One acidic residue stands out in the site: a glutamate with six arginines around it. A binder has to suit that strongly positive surface, and the threonines and greasy side chains between the charges. The target is a transcriptional regulator with an XRE-family helix-turn-helix domain, from Quisquiliibacterium transsilvanicum. Domains of this family typically bind DNA.

Target sequence: MPKKLTPEGAMPSLVEERLRVWGRCIRAQRITQRITTLQLAERMNISRATLQRLERGDAGASTGNYLRAFLVLGILDVVAPVPPQRFWQETEGKRVVHAGGRAHDDDF

Starting binder, 92 residues: HLFLFSSEIAAQLEYVWEVLDPLDAVLTKGDLPILAKSNPEARERFEELQALQEAGFDAYFAMEELALAGNDEAATKAFEEFKARVEEVLGQ

Predicted structure:
Amino acid sequence: MPKKLTPEGAMPSLVEERLRVWGRCIRAQRITQRITTLQLAERMNISRATLQRLERGDAGASTGNYLRAFLVLGILDVVAPVPPQRFWQETEGKRVVHAGGRAHDDDF
Amino acid sequence: HLFLFSSEIAAQLEYVWEVLDPLDAVLTKGDLPILAKSNPEARERFEELQALQEAGFDAYFAMEELALAGNDEAATKAFEEFKARVEEVLGQ
Repeated sequence: MPKKLTPEGAMPSLVEERLRVWGRCIRAQRITQRITTLQLAERMNISRATLQRLERGDAGASTGNYLRAFLVLGILDVVAPVPPQRFWQETEGKRVVHAGGRAHDDDF
Repeated sequence: HLFLFSSEIAAQLEYVWEVLDPLDAVLTKGDLPILAKSNPEARERFEELQALQEAGFDAYFAMEELALAGNDEAATKAFEEFKARVEEVLGQ
């Protein structure tokens, strides 16, 4: 077994670890579903090298391809769920006030 | 169902993956791809490594198909053929 080569990267270690986990999820789910690497690459219309980068968690692989792999494998909502609305939409004002259903605002 | 590959086949597939990762970096980053555009010796090495990468993907596909079909012996043979090629090309 060849020794692992430690890549020299400027990426923070937590990000590298998360990408490694993402890649392992893609590989594990692909194998569990009996999908070969060729079949997944064909479904995604990507090269074999691009798929290998995804399964390794390479930081150079596009975020879109990670999300598409998750979608094809049926794990998108588990691995990359839509964040709570407060992180990407307006969370205060009139709409937030009645999100609970009453004219709340609800001081409490 | 959750254990589709024996531990031996899983380790062999991992070996192929671990060869392909640094090979991808050499083929896409650093000086070799640049030098290969104008230096015949660099181009010959670049093409040799590309062929090894293609052989690695072919071996991985064959191993997966054979092992999923229950033919671990043939999968191991495909792995050994690739490993020998790696030792020849990379000196490992």

The glutamate is Glu55. The arginines are Arg27, Arg30, Arg34, Arg48, Arg53 and Arg56, and nearby lie Ala28, Ile31, Thr32, Thr36, Thr37, Leu38, Ala49 and Gln52. Every structure and outcome below is a prediction model's view of the interface, not a laboratory measurement.

Each round makes one or two replacements in the parent, the best design so far. The first parent is the starting binder, which the model cannot place on the target with any confidence.

## Round 1: Phe61→Met

Position 61 lies on the binder's helix 3. What happens when its flat aromatic ring gives way to methionine's flexible, still greasy chain?

Result: Predicted binding is unchanged, and the starting design remains the parent. Neither Phe61 nor Met61 has a reliable placement against the target, so contacts cannot explain the outcome. At most, exchanging one uncharged, hydrophobic side chain for another may be too small a change in chemistry to matter.

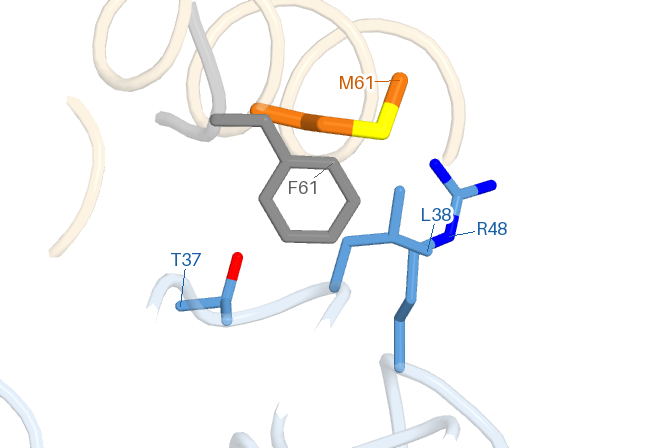
Phe61→Met in close-up, with the old side chain gray, the new one orange and the target's Thr37, Leu38 and Arg48 blue. In every panel, a dashed line is a polar contact in that particular model; the description keeps to bonds found in a majority of the models.

## Round 2: Leu4→Trp + Leu68→Asp

Leu4 is in the loop near the start of the binder, and Leu68 is on helix 3. The first replacement adds a large aromatic ring; the second trades grease for negative charge. How does the pair fare?

Result: The predicted effect is negative, and the parent stays. With no dependable pose before or after, there are no contacts to account for the loss. Nor can it be assigned to either replacement, since the two come together.

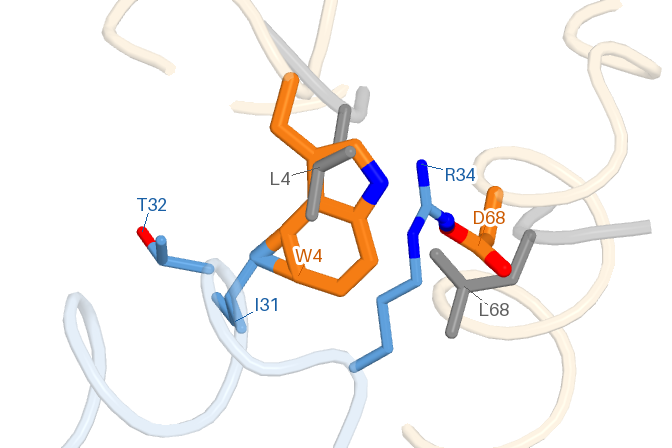
Leu4→Trp + Leu68→Asp in close-up, with the target's Ile31, Thr32 and Arg34 drawn.

## Round 3: Phe57→Tyr

Tyrosine is phenylalanine plus one hydroxyl group. Does that small polar addition matter at position 57 of helix 3?

Result: It is predicted to be damaging, and the parent is kept. The model still finds no trustworthy arrangement of the two proteins, so the contacts are silent. One possibility is that position 57 prefers a fully nonpolar ring, but this round cannot show why.

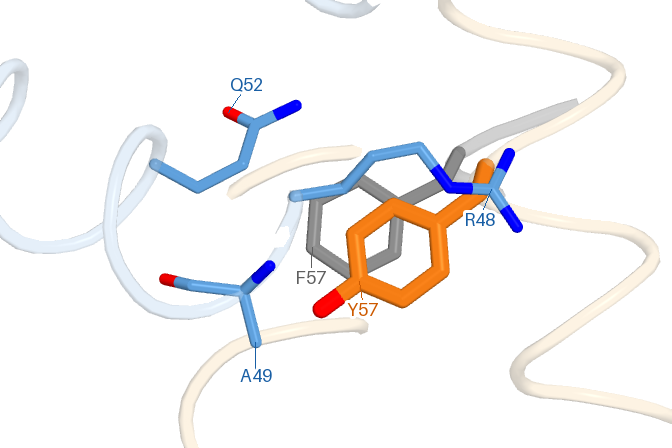
Phe57→Tyr in close-up, with the target's Arg48, Ala49 and Gln52 drawn.

## Round 4: Phe61→Asp

Position 61 returns, this time with a short, negatively charged side chain in place of the ring. What does the acid do there?

Result: Predicted affinity increases by a large margin, and this design becomes the new parent. A confident interface now appears. Asp61 forms a salt bridge with the target's Arg48, hydrogen bonds to Thr37 and to the backbone of Thr37 and Leu38, and lies against Thr36 and Thr37. A likely reason is that aspartate offers both charge and hydrogen bonding, which neither phenylalanine nor methionine can supply from its side chain.

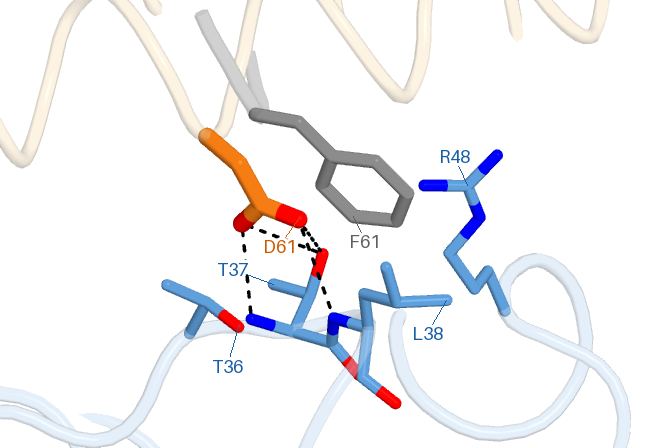
Phe61→Asp in close-up, with the target's Thr36, Thr37, Leu38 and Arg48 drawn.

## Round 5: Leu13→Trp + Glu14→Tyr

These neighbors sit on helix 1. One leucine becomes a larger aromatic, and one acid becomes an uncharged aromatic. Where does the balance fall?

Result: Predicted binding holds level, so the parent does not change. Leu13 only grazes the target's Arg27, whereas Trp13 rests against Arg27 and Ile31. Glu14 gives up its salt bridge with Arg56, and Tyr14 has only a slight touch on Arg27. Meanwhile the binder's Asp21 switches its salt bridge from Arg53 to Arg56. The new aromatic contact and this switch may offset the lost charge pair.

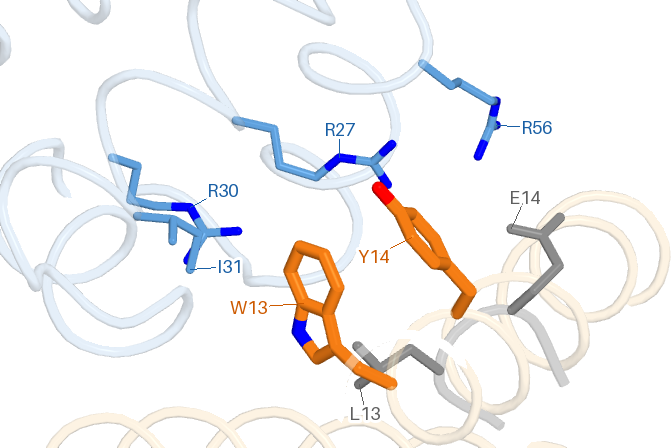
Leu13→Trp + Glu14→Tyr in close-up, with the target's Arg27, Arg30, Ile31 and Arg56 drawn.

## Round 6: Glu14→Trp + Glu64→Asp

Helix 1 loses an acid to tryptophan, while on helix 3 a glutamate becomes the shorter aspartate. Can the design absorb both?

Result: There is a large predicted loss, and the parent stands. Glu14's salt bridge with the target's Arg56 disappears, and Trp14 finds no lasting contact. Asp64 keeps the salt bridges that Glu64 makes with Arg27 and Arg30, and also touches Ile31. Asp21 again reaches Arg56. The listed contacts do not explain so steep a fall, and the two replacements are not separated.

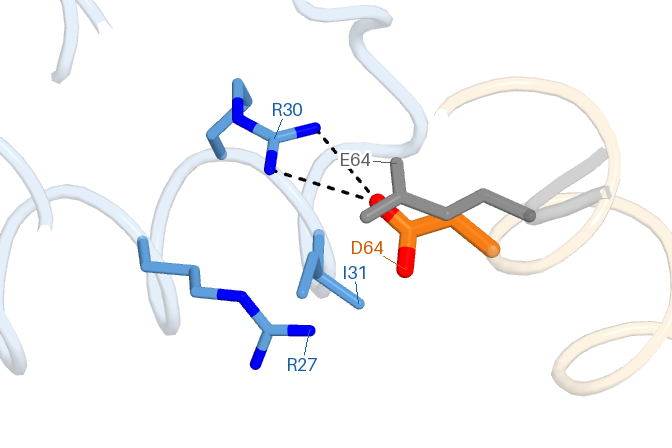
Glu64→Asp in close-up, with the target's Arg27, Arg30 and Ile31 drawn.

## Round 7: Glu14→Lys + Asp61→Glu

On helix 1 a negative charge turns positive. On helix 3 the acid at position 61 stays an acid but grows longer. Does keeping the charge at 61 suffice?

Result: Predicted affinity decreases sharply, and the parent is retained. Lys14 makes no stable contact where Glu14 pairs with the target's Arg56. Glu61 keeps the salt bridge with Arg48 but loses the hydrogen bonds to Thr37 and to the backbone of Thr37 and Leu38. The longer acid may fit this pocket of polar groups less well, though Glu14→Lys could be responsible for some or all of the loss.

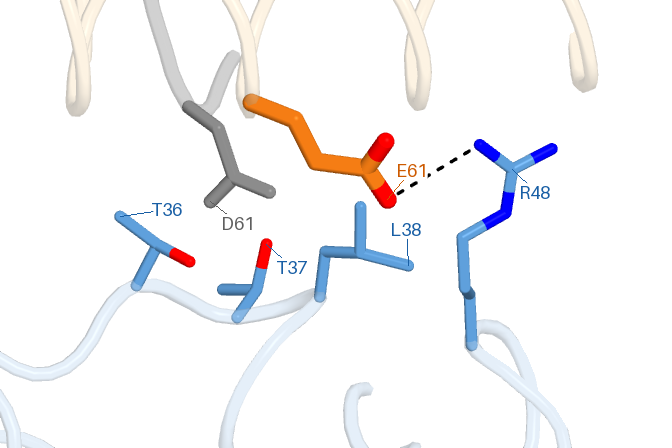
Asp61→Glu in close-up, with the target's Thr36, Thr37, Leu38 and Arg48 drawn.

## Round 8: Leu20→Asn + Tyr60→Glu

Two uncharged residues change here: a leucine on helix 1 becomes polar, and a tyrosine on helix 3 becomes acidic. What does the added polarity bring?

Result: The pair is predicted to be strongly advantageous, and the design carrying it becomes the parent. Leu20 has only a marginal contact with the target's Gln52; at Asn20 the binder's backbone hydrogen bonds to Gln52. Tyr60 leans on Thr37, while Glu60 forms a salt bridge with Arg30, despite sitting near the like-charged Glu55. Asp21 takes over the salt bridge with Arg56 from Glu14, and Trp17 shifts onto Arg27. The new acid probably suits the arginine-rich surface, but the gain belongs to the pair.

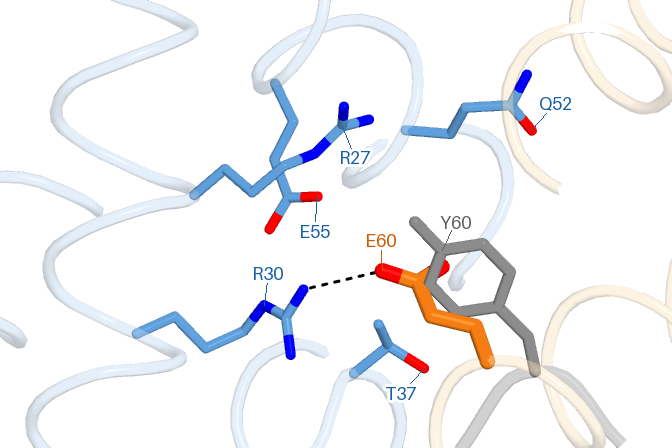
Tyr60→Glu in close-up, with the target's Arg27, Arg30, Thr37, Gln52 and Glu55 drawn.

## Round 9: Trp17→Ile + Leu68→Trp

A tryptophan leaves helix 1 while another arrives on helix 3. Does the exchange pay?

Result: Predicted binding is unchanged, and the parent remains. Trp17 rests on the target's Arg27, but Ile17 merely brushes Arg27 and Gln52. Trp68 covers Ile31, Arg34, Ile35 and Thr36, where Leu68 meets only Arg34. The broader contact at 68 may compensate for the thinner one at 17.

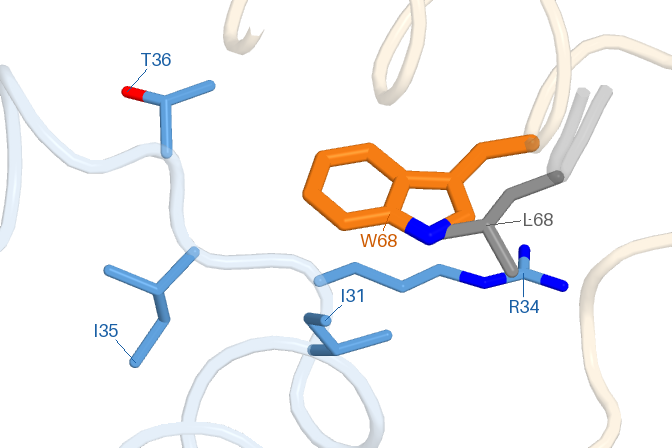
Leu68→Trp in close-up, with the target's Ile31, Arg34, Ile35 and Thr36 drawn.

## Round 10: Leu2→Pro + Leu68→Trp

Tryptophan appears at 68 again, now alongside a proline in the binder's opening loop. What does this pairing do?

Result: The two together are predicted to be tolerated, with no real change, so the parent is kept. Leu2 sits against the target's Ala28 and Ile31, contacts that Pro2 does not maintain. Trp68 again spreads over Ile31, Arg34, Ile35 and Thr36, and the binder's Trp17 gains contact with Gln52, Glu55 and Arg56. These added contacts may balance the loss at the loop.

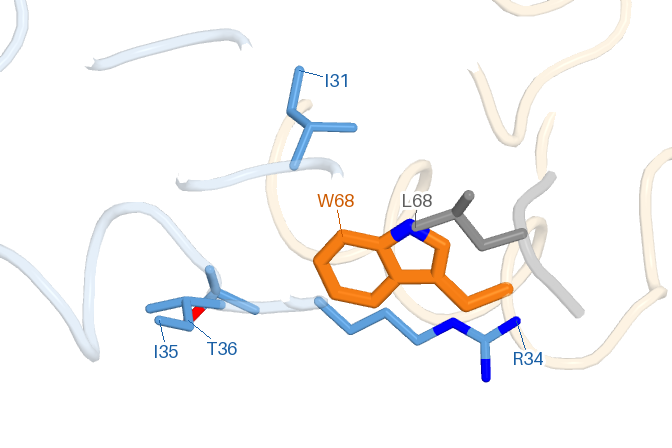
Leu68→Trp in close-up, with the target's Ile31, Arg34, Ile35 and Thr36 drawn.

## Round 11: Glu41→Ala

Here a charged side chain on helix 3 is cut back to a single methyl group. Does the interface notice?

Result: The predicted effect is neutral, and the parent is unchanged. Neither Glu41 nor Ala41 has a lasting contact with the target, which fits the flat outcome. The only listed difference is that the binder's Leu4 now touches Ile31.

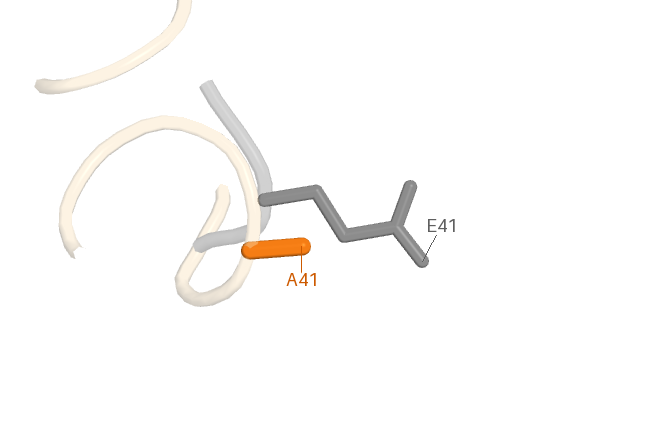
Glu41→Ala in close-up, with no target residue near enough to be drawn.

## Round 12: Leu68→Ala

Position 68 now becomes smaller rather than larger. How much does leucine's bulk count?

Result: Predicted binding is reduced, and the parent stays in place. Leu68 rests on the target's Arg34, and Ala68 has no durable contact. New touches by Leu4 on Ile31 and by Trp17 on Glu55 and Arg56 do not rescue the prediction. Alanine is probably too small to cover this patch.

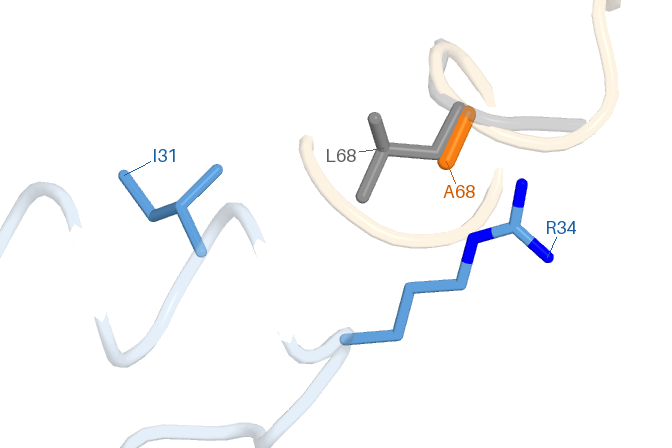
Leu68→Ala in close-up, with the target's Ile31 and Arg34 drawn.

## Round 13: His1→Pro + Asp21→Glu

The first residue of the binder changes, and an acid on helix 1 lengthens. Does either the end or the extra length tell?

Result: Predicted affinity stays about where it was, and the parent is not replaced. Position 1 has no stable contact before or after. Asp21 hydrogen bonds to the target's Gln52 and forms a salt bridge with Arg56; Glu21 only lies against Arg56. Elsewhere, Glu60 adds a salt bridge with Arg27, which may help make up the difference.

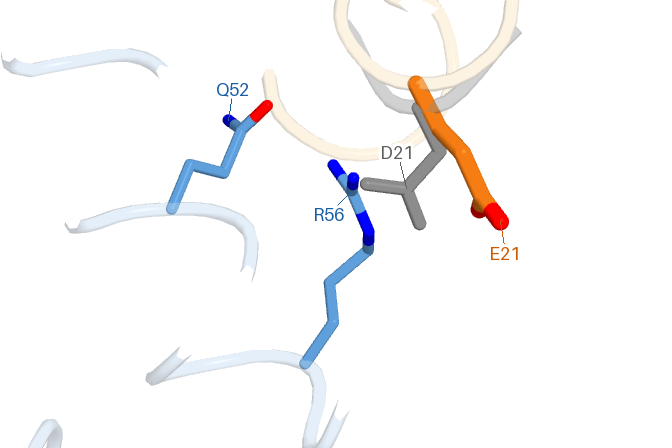
Asp21→Glu in close-up, with the target's Gln52 and Arg56 drawn.

## Round 14: Asp21→Glu

The same lengthening now comes alone. What does it do without the change at position 1?

Result: On its own it is predicted to be tolerated, neither better nor worse, and the parent continues. Glu21 loses the hydrogen bond to the target's Gln52 but keeps the salt bridge with Arg56 and rests against it. Retaining the negative charge beside Arg56 plausibly matters more than the acid's exact length.

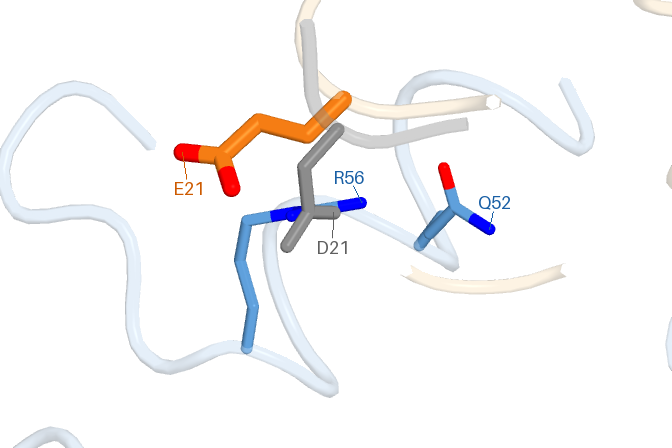
Asp21→Glu in close-up, with the target's Gln52 and Arg56 drawn.

## Round 15: Glu65→Lys

One helix 3 residue switches from negative to positive. How does this surface receive a lysine?

Result: A predicted loss follows, and the parent holds. Glu65 rests on the target's Thr36, while Lys65 hardly reaches it. Asp61 also loses its hydrogen bond to the backbone of Thr37, although Glu64 gains one there. A positive charge is probably unwelcome near so many arginines.

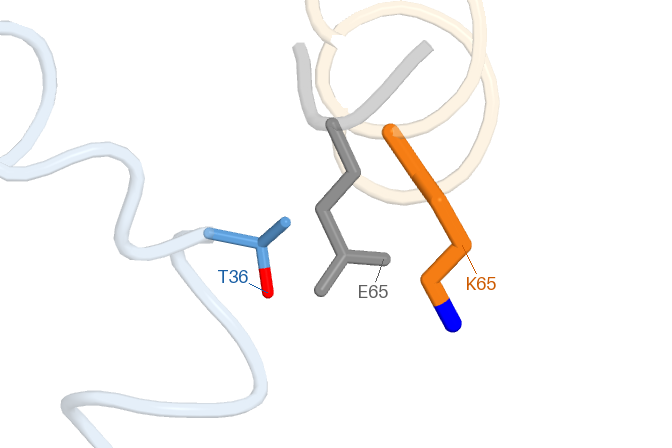
Glu65→Lys in close-up, with the target's Thr36 drawn.

## Round 16: Leu68→Trp

Tryptophan at 68 is now tried by itself. Does its wide ring system improve on leucine?

Result: Predicted binding does not move, so the parent keeps its leucine. Trp68 touches the target's Ile31, Arg34, Ile35 and Thr36, against Arg34 alone for Leu68, yet Glu64 loses its contact with Ile31. More contact does not bring a predicted gain here; perhaps leucine already covers the patch well enough.

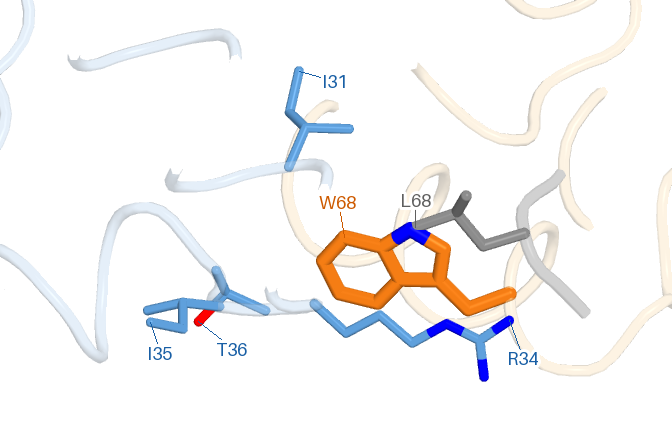
Leu68→Trp in close-up, with the target's Ile31, Arg34, Ile35 and Thr36 drawn.

## Round 17: Asp24→Leu + Glu60→Asn

Two acids, one on helix 1 and one on helix 3, become uncharged. Can greasy contact and a polar amide stand in for them?

Result: The pair is predicted to be severely damaging, and the parent is kept. Asp24 forms salt bridges with the target's Arg53 and Arg56; Leu24 instead lies against Ala49, Gln52 and Arg53. Asn60 gains a hydrogen bond to Thr37 but gives up Glu60's salt bridge with Arg30. Losing two negative charges opposite arginines is the likely cause, though the share of each is unknown.

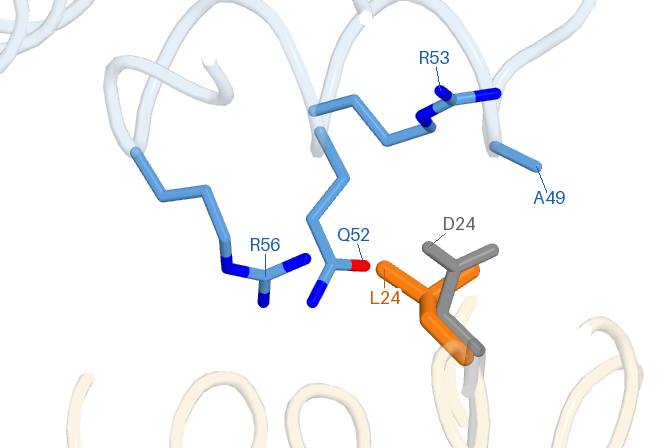
Asp24→Leu + Glu60→Asn in close-up around Asp24→Leu, with the target's Ala49, Gln52, Arg53 and Arg56 drawn.

## The best design

The overall best is the design from round 8, which carries Phe61→Asp, Leu20→Asn and Tyr60→Glu. Its predicted binding is far better than that of the starting binder, and its modelled interface is confident.

Final sequence: HLFLFSSEIAAQLEYVWEVNDPLDAVLTKGDLPILAKSNPEARERFEELQALQEAGFDAEDAMEELALAGNDEAATKAFEEFKARVEEVLGQ

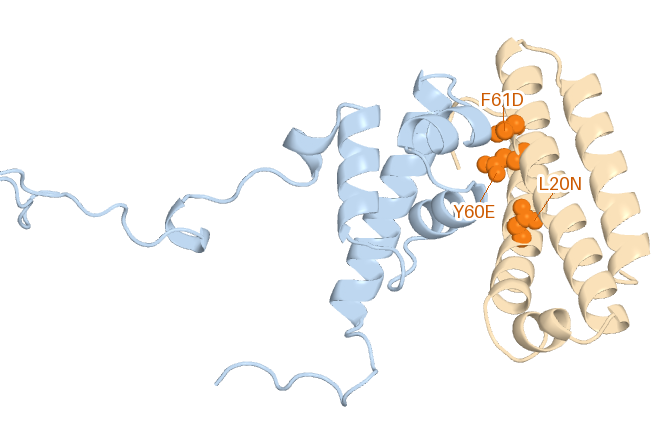
The whole final complex, with the target pale blue, the binder pale orange and the side chains that differ from the start shown as orange spheres.

## What this target wants from a binder

The predictions favor a binder that brings negative charge to the arginines and keeps a few nonpolar contacts between them. Position 61 gives the clearest lesson: aspartate brings a large predicted gain where methionine does nothing. Glutamate there keeps the charge but loses hydrogen bonds, and its poor showing is clouded by the change at 14.

On helix 1, position 21 wants an acid, and either length is tolerated. Asp24 answers Arg53 and Arg56, and Glu60 on helix 3 answers Arg30. Replacing both with uncharged residues is predicted to be very costly, though their separate weights are unknown. Asn20 arrives together with Glu60, so its own value is also unproven. Glu65 should not become lysine.

Position 68 needs nonpolar bulk: leucine and tryptophan serve equally, alanine falls short, and aspartate does poorly in company with Leu4→Trp. Phe57, which lies against Arg48, Ala49 and Gln52 in the final model, is best left as phenylalanine.

What the predictions advise against is positive charge facing the arginines, the loss of several acids at once, and the assumption that a larger contact area must mean tighter binding.